# Changing a minibinder against large ribosomal subunit protein uL5

Target, large ribosomal subunit protein uL5: MNPMEEVIIDKVVVNIGVGQAGDRLTKAAKVLEMLTGHKATNTLAKKSIRDFNIRKRLPIGVKVTLRKKDAMEFLQKAFYVKDYKITDYSFDKHGNAYFGISDYTDFKGMKYDPDIGIFGMDVAIVFRRRGGYRIERRRIGSKTIPNSIRVRKEEAQDFLQKNFKVTVVR

Starting binder: GKSAEELAREALASGEYDLADIARMLYENIDADDALEFLSFAAGDPRIKEIGRIYRMVMLVENQ

Backbone model:
Amino acid sequence: MNPMEEVIIDKVVVNIGVGQAGDRLTKAAKVLEMLTGHKATNTLAKKSIRDFNIRKRLPIGVKVTLRKKDAMEFLQKAFYVKDYKITDYSFDKHGNAYFGISDYTDFKGMKYDPDIGIFGMDVAIVFRRRGGYRIERRRIGSKTIPNSIRVRKEEAQDFLQKNFKVTVVR
Amino acid sequence: GKSAEELAREALASGEYDLADIARMLYENIDADDALEFLSFAAGDPRIKEIGRIYRMVMLVENQ
């Protein structure tokens, strides 16, 4: 087996969508920081607000991007919350996987704080091949990733089953 | 072409596509404002709600 074809996690993105700026957005950022140990960054509205012909992006959520050990540690905690189950339909044709957690207080060691309130979150797992990073950097801005390097849905599922003991359900 | 609703409902009715694939199809083929409007409007359907969840994450992943 070529080690550079090995499937690994590129990143884990954790997002809390709030829909507006303000106190609740700040509290969502605190939740992500408590869960991950990393500062959250704002996620912005997709485009301008049509009604006012304004081209300014407004913050509507917060996210953290986790890599390497931090990504693996978060996923272990998140899969515990999900009872080690992930649905088959949540894997896309690029091998990425997506799931939601309804309530951050379901994480071990987290307790309800009435000053913060309740938040759910969405998780994306992005896979790549160990050698795929080098190919992308060599061809910055010019090429899509070849299909032979692209992680397949079945490979992503096998990775999660092997490394986290998750069950893929229908 | 097709509207967001036509694409999503036809794909769901066909039974040939996973929810994540439908979310990606909307991302790739439908204007974002139109897709988000439909996904918000039809979120009463649990399958559409989940497609919307995945769609927003696809947007975040692809725009990094």
């Amino acid at each position: 087996m070529n080690p550079m074809e090995e499937v690994i996690i590129d990143k884990v993105v954790v997002n809390i969508g709030v829909g507006q700026a303000g106190d609740r957005l700040t509290k969502a950022a605190k939740v992500l920081e408590m869960l991950t140990g990393h500062k959250a960054t704002n996620t912005l509205a997709k485009k301008s607000i049509r009604d006012f012909n304004i081209r300014k992006r407004l913050p509507i959520g917060v996210k953290v991007t986790l890599r390497k050990k931090d990504a693996m540690e978060f996923l272990q905690k998140a899969f515990y919350v999900k009872d080690y189950k992930i649905t088959d339909y949540s894997f896309d044709k690029h091998g990425n996987a997506y799931f939601g957690i309804s309530d951050y207080t379901d994480f071990k060691g987290m307790k309800y704080d009435p000053d913060i309130g309740i938040f759910g979150m969405d998780v994306a797992i992005v896979f790549r091949r160990r050698g795929g990073y080098r190919i992308e950097r060599r061809r910055i801005g010019s090429k899509t990733i070849p299909n032979s390097i692209r992680v397949r849905k079945e490979e992503a599922q096998d990775f999660l089953q092997k490394n986290f003991k998750v069950t893929v359900v229908r | 072409g097709k509207s967001a609703e036509e694409l999503a409902r036809e794909a769901l009715a066909s039974g040939e596509y996973d929810l994540a694939d439908i979310a990606r199809m909307l991302y790739e083929n439908i204007d974002a404002d139109d897709a988000l409007e439909f996904l918000s409007f039809a979120a009463g359907d649990p399958r559409i709600k989940e497609i919307g969840r995945i769609y927003r994450m696809v947007m975040l992943v692809e725009n990094q």

All structures and effects described here came from computation, and none was measured in an experiment.

## D to R at position 18, E to A at 28, A to W at 32, I to F at 54

In the starting binder, D18 lay against target Y89 and formed a salt bridge with K153, close to the like-charged D88. Binder I54 rested on target Y98, while E28 and A32 grazed target H94 and K46.

The predicted effect was negative, so the start remained the running best. The mutant could not be placed reliably on the target, which left the cause open.

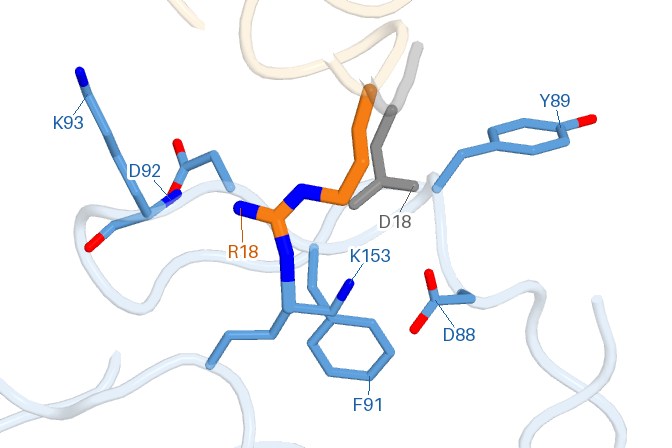
D to R at position 18, with the old side chain gray, the new one orange and target residues, including D88, Y89 and K153, blue. In every panel, a dashed line is a polar contact in that particular model; the description keeps to bonds found in a majority of the models.

## L to I at position 60

Binder L60, in helix 4, touched target N15 and T43. With isoleucine there, predicted affinity rose, and this mutant became the running best.

I60 kept both contacts and reached target K63, while binder R24 added packing against target D92. Branching nearer the backbone may have fitted this surface better at no cost in hydrophobicity.

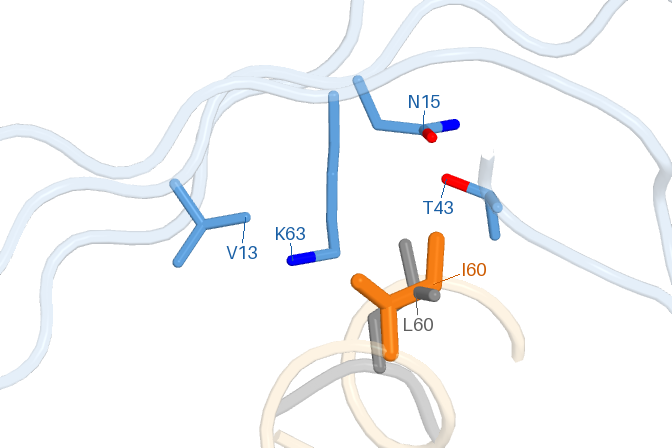
L to I at position 60, beside target N15, T43 and K63.

## S to D at position 40

Binder S40, in helix 3, made no lasting contact with the target. The change was predicted to be harmless but brought no gain and was not kept. D40 found no partner either, which probably explained why the added charge mattered little.

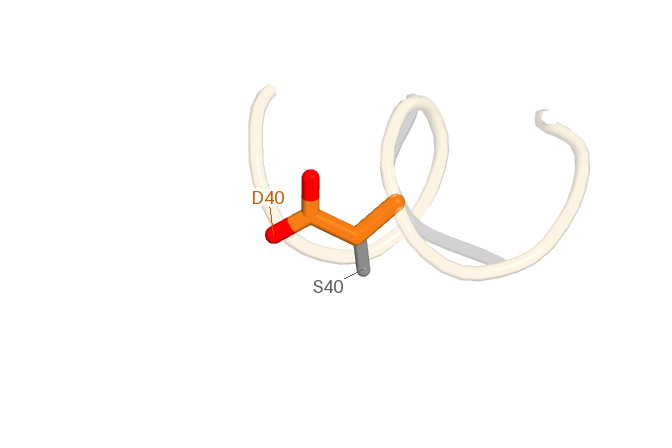
S to D at position 40, with no target residue near enough to show.

## E to Y at position 28

In the running best, E28 on helix 2 hydrogen-bonded to target H94. The modelled interaction got weaker with tyrosine, and E28 stayed. Y28 made no stable contact, suggesting that the bulky ring could not stand in for the carboxylate beside the histidine.

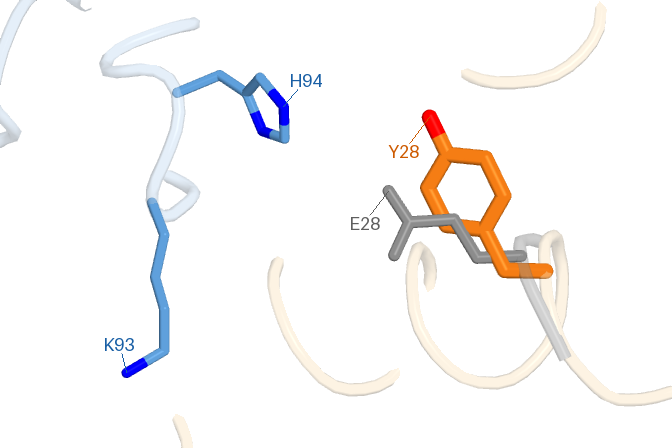
E to Y at position 28, near target K93 and H94.

## L to A at position 19, R to S at 24, A to E at 32, D to E at 33

Binder L19 leaned on target Y89, and R24 formed a salt bridge with target D92 and hydrogen bonds with H94 and Y98. Binder A32 skimmed target K46, while D33 had no regular partner.

The set was predicted to be very harmful and was dropped. No dependable complex emerged. Shortening L19 and R24 plausibly removed support from helix 2, though no change was isolated.

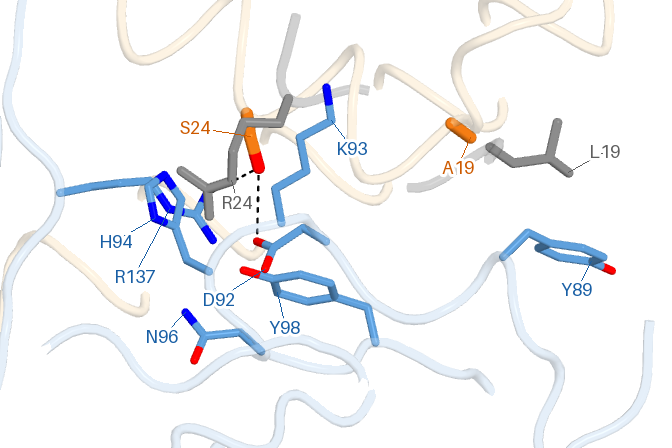
R to S at position 24 and L to A at position 19, with target Y89, D92, H94 and Y98.

## L to V at position 19, E to N at 28, E to R at 50, V to M at 61

Binder L19 and E50 both touched target Y89, E28 bonded to target H94, and V61 sat against target V126.

Predicted affinity fell sharply, leaving the running best unchanged. The mutant's placement was too uncertain for contacts to explain the loss.

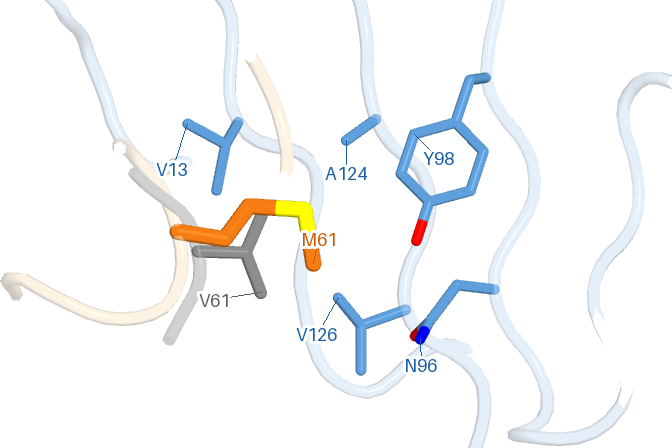
V to M at position 61, among target V13, A124 and V126.

## R to D at position 24

This change reversed the charge of binder R24, the partner of target D92, H94 and Y98. It was expected to hurt greatly, and arginine was retained.

No convincing bound arrangement was found. Aspartate probably traded the salt bridge for repulsion from target D92 and was too short to maintain the hydrogen bonds.

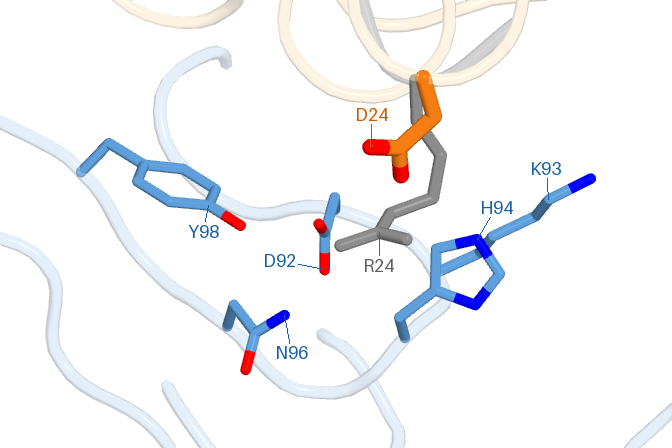
R to D at position 24, facing target D92, H94 and Y98.

## M to V at position 57

Binder M57 stretched from helix 4 across the target's strands, touching V13, N15, Y98, D122, V123 and A124. Valine made the modelled interaction much weaker and was discarded.

V57 lost target V13, N15 and V123, although binder M59 gained a contact with target P59. A short, branched side chain apparently could not cover the surface that flexible methionine did.

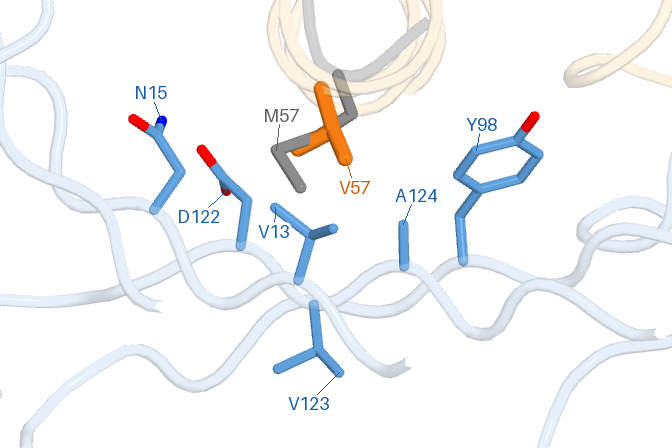
M to V at position 57, over target V13, N15, Y98 and A124.

## L to V at position 19, V to I at 61

Binder L19 contacted target Y89, and V61 contacted target V126. Together the changes had a negative predicted effect, and neither was kept.

V19 still met target Y89, and I61 touched target A124 as well as V126. These contacts did not explain the decline, since touching more residues need not mean fitting them better.

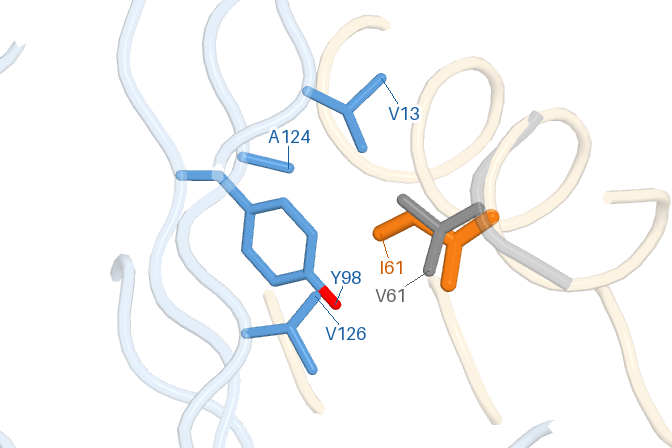
V to I at position 61, next to target A124 and V126.

## D to A at position 33, I to K at 60, E to D at 62, Q to L at 64

Binder I60 lay against target N15, T43 and K63, and Q64 hydrogen-bonded to target K11 and T65. Binder D33 and E62 had no consistent contacts.

Predicted affinity fell steeply, and the mutant was set aside. Its position on the target was unresolved. K60 may have been repelled by target K63, and leucine could not supply glutamine's side-chain hydrogen bonds.

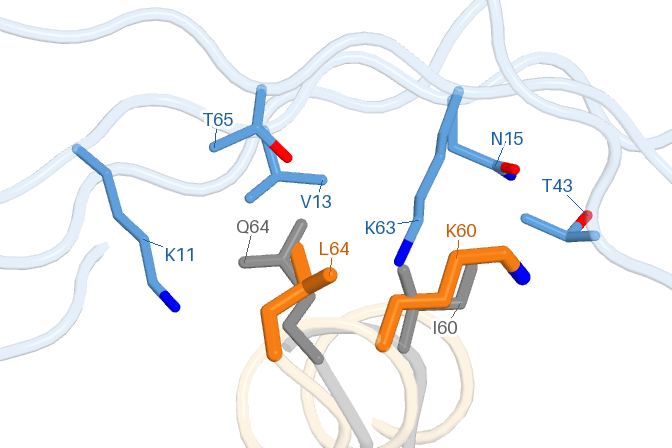
I to K at position 60 and Q to L at position 64, with target K11, N15, K63 and T65.

## D to T at position 18, M to L at 59

Binder D18, in the loop before helix 2, touched target Y89 and paired with K153 but lay near the acidic D88. Binder M59 had no persistent contact.

The predicted effect was strongly positive, and both changes entered the running best. T18 kept target Y89 and gave up the salt bridge, instead hydrogen-bonding to the backbone of target F91. That bond and relief from charge repulsion were the likeliest reasons, as L59 also lacked a partner, but the changes were not tested apart.

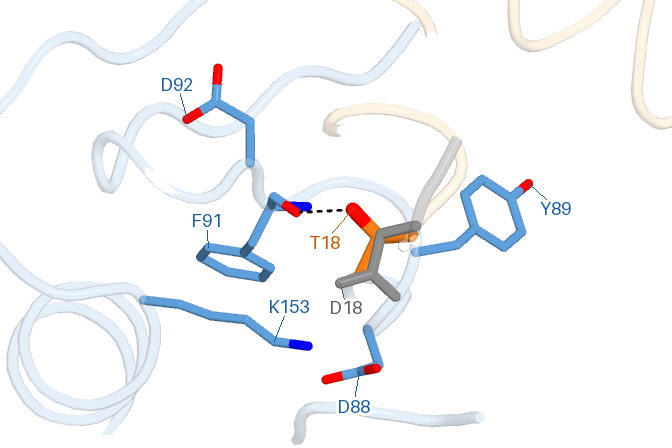
D to T at position 18, near target D88, Y89, F91 and K153.

## D to I at position 33, V to W at 61

Binder D33 now formed a salt bridge with target R57, and V61 nestled against target V13 and V126.

This pair was predicted to be very harmful and was not adopted. With no trustworthy model of the complex, crowding by tryptophan and loss of the salt bridge both remained possible causes.

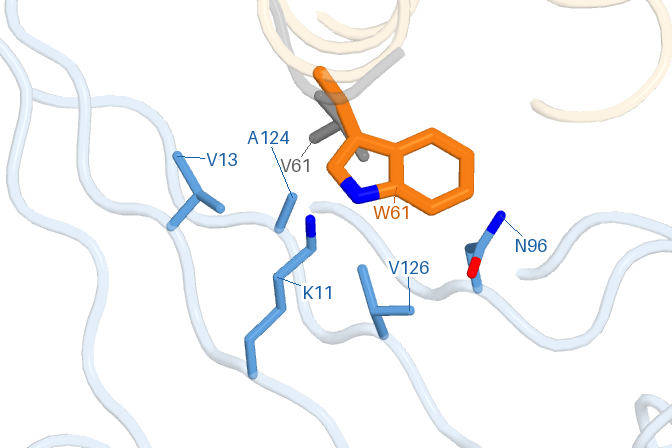
V to W at position 61, beside target K11, V13 and V126.

## A to P at position 32, D to E at 33, F to K at 41, R to V at 56

Of these binder residues, only D33 had a steady partner, target R57. The combination was predicted to be helpful and became the running best.

P32 settled against target I54, and V56 against target P59. E33 lost the salt bridge and merely brushed target N53, K41 stayed unengaged, and binder R53 lost its packing with target D122 while keeping their salt bridge. New nonpolar contacts with the target's loops may have outweighed the losses, though no single change could be credited.

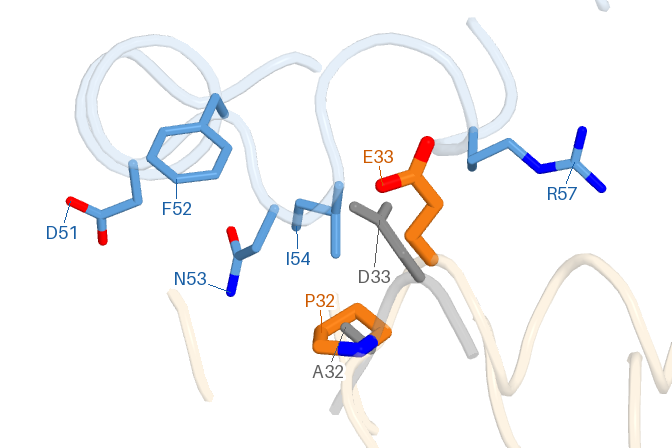
D to E at position 33 and A to P at position 32, with target N53, I54 and R57.

## L to V at position 36, E to D at 37, I to L at 54, Q to H at 64

Binder L36 rested on target R57, which E37 only grazed. Binder I54 met target Y98, and Q64 bonded to target K11 and T65.

The modelled interaction got far weaker, so the running best stood. V36 added target L58, D37 paired with target R57, and binder V61 gained a backbone hydrogen bond to target K11. However, H64 only skimmed target K47, and binder L19 and A20 lost their backbone bonds to target Y89, with L19 losing its packing too. The losses at both sites probably dominated.

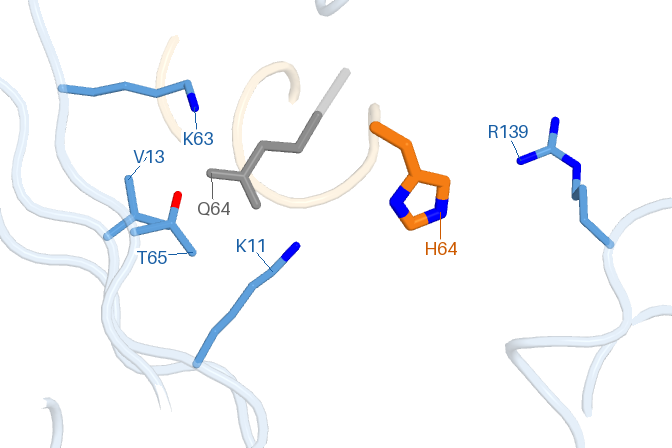
Q to H at position 64, near target K11, K63 and T65.

## L to M at position 19, R to Y at 53, V to E at 56, Q to T at 64

Binder L19 held target Y89 through packing and a backbone bond. R53 paired with target D122, V56 touched target P59, and Q64 bonded to target K11 and T65.

These changes were expected to hurt badly and were left behind. The binder shifted, with T64 engaging target K63 and T65, and L36 reaching target K46. M19 lost the backbone bond, and Y53 and E56 had no stable partners. Losing that bond, the salt bridge and the proline contact likely cost more than the shift returned.

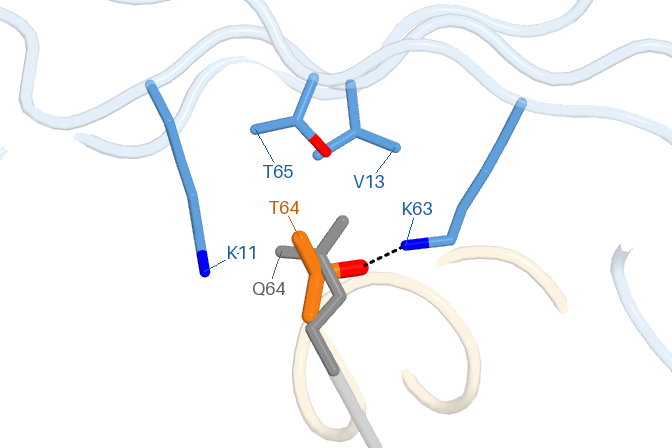
Q to T at position 64, beside target K11, K63 and T65.

## K to R at position 49, V to K at 56

Binder K49 had no regular contact, while V56 touched target P59. Predicted affinity hardly moved, and the changes were not carried forward.

R49 stayed unengaged, and K56 lay along target L58 and P59, its long carbon chain perhaps substituting for valine. Elsewhere, binder E28 regained its bond to target H94, while V61 lost target V126.

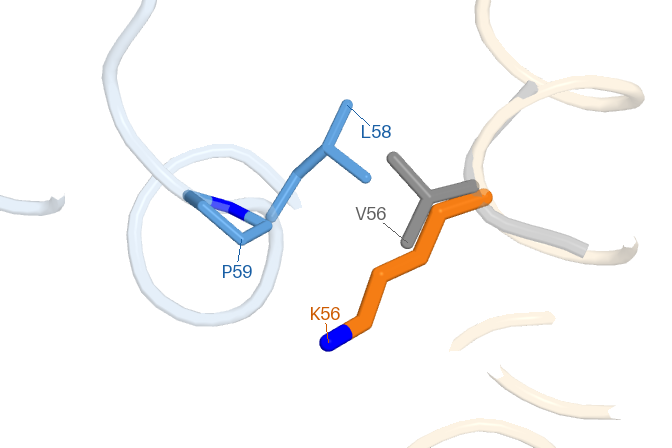
V to K at position 56, against target L58 and P59.

## E to L at position 50

Binder E50, in helix 4, leaned on target Y89. The predicted effect of leucine was neutral, so glutamate remained. L50 touched the same tyrosine, suggesting that this contact depended more on the side chain's carbons than on its charge.

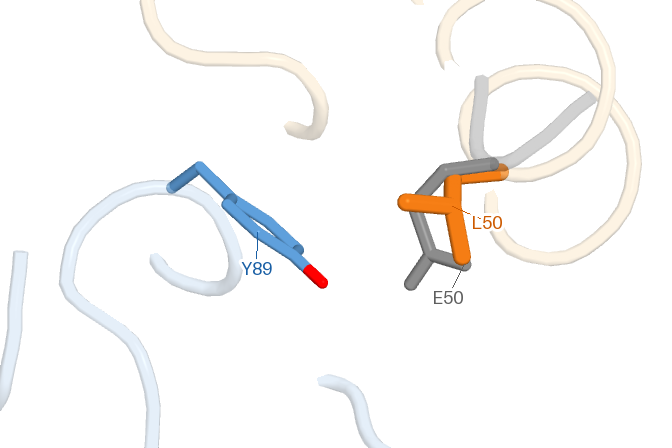
E to L at position 50, next to target Y89.

## S to T at position 3, R to Y at 24, V to E at 56, Q to D at 64

Binder S3 had no lasting contact. R24 engaged target D92, H94 and Y98, V56 met target P59, and Q64 bonded to target K11 and T65.

Predicted affinity fell, and the mutant was rejected. In a shifted complex, D64 formed salt bridges with target K11 and K63 and still bonded to T65. But Y24 retained only packing with target H94, T3 and E56 lacked partners, and binder I60 and V61 lost target K63 and V126, respectively. The new charge pairs apparently could not compensate.

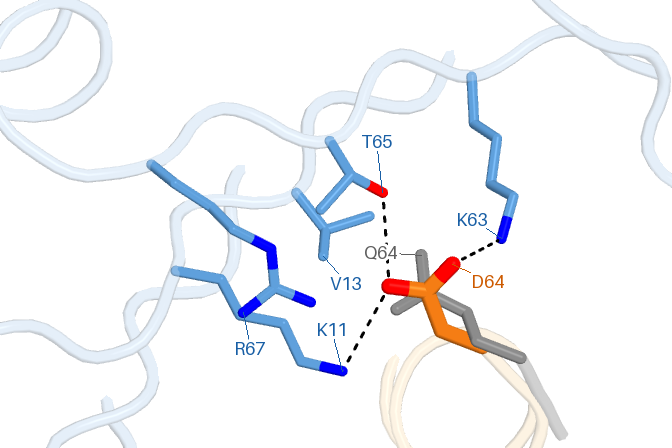
Q to D at position 64, among target K11, K63 and T65.

## R to N at position 24, R to I at 53

Binder R24 and R53 formed salt bridges with target D92 and D122, respectively. Replacing both had a strongly negative predicted effect, and the arginines stayed.

N24 hydrogen-bonded to target D92 but lost H94 and Y98, and I53 scarcely reached target D122. Binder L19 also lost its backbone bond to target Y89. Shorter, neutral side chains seemed poor partners for these acidic sites.

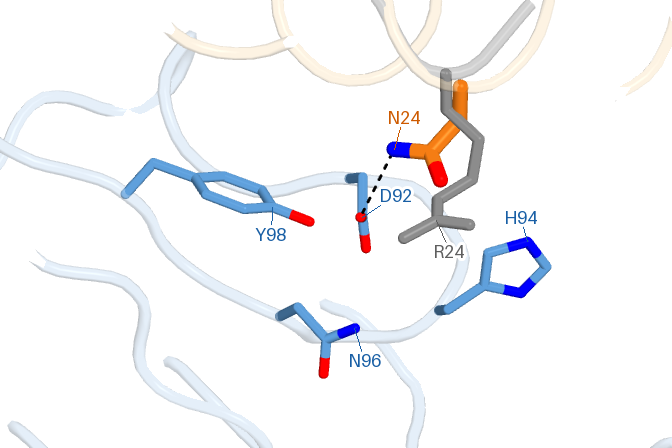
R to N at position 24, facing target D92, H94 and Y98.

## The final design and what the predictions favored

The best design overall carried T18, P32, E33, K41, V56, L59 and I60. Its interface was modelled with confidence, and its predicted interaction was far stronger than that of the start.

Final binder: GKSAEELAREALASGEYTLADIARMLYENIDPEDALEFLSKAAGDPRIKEIGRIYVMVLIVENQ

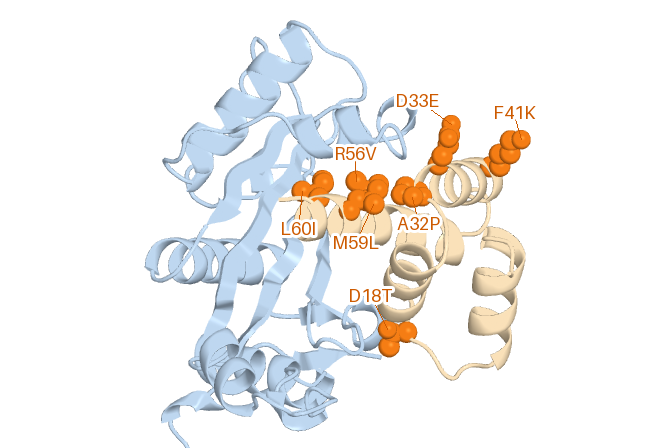
The final complex, with the target pale blue, the binder pale orange and side chains that differ from the start as orange spheres.

Around target Y89 to H94, the predictions favored a small, neutral hydrogen-bonding residue at binder position 18, backbone bonds from L19 and A20, and a long, positive arginine at 24. On the target's strands, they favored a far-reaching methionine at binder position 57 and isoleucine at 60. Single changes supported the choices at 24, 57 and 60, and showed that position 50 accepted either glutamate or leucine.

Evidence from combined changes was less direct. It pointed to arginine at binder position 53 opposite target D122, isoleucine at 54 against target Y98, a compact valine at 61, and glutamine at 64 for target K11 and T65. Nonpolar surface at binder positions 32 and 56 appeared to suit target I54 and P59.

The predictions disfavored reversing the charge at binder position 24, shortening 57 to valine and placing tyrosine at 28. Mutants with larger residues at 61, lysine at 60 or glutamate at 56 also fared worse, as did those that lost backbone bonds to target Y89, even when new contacts formed elsewhere.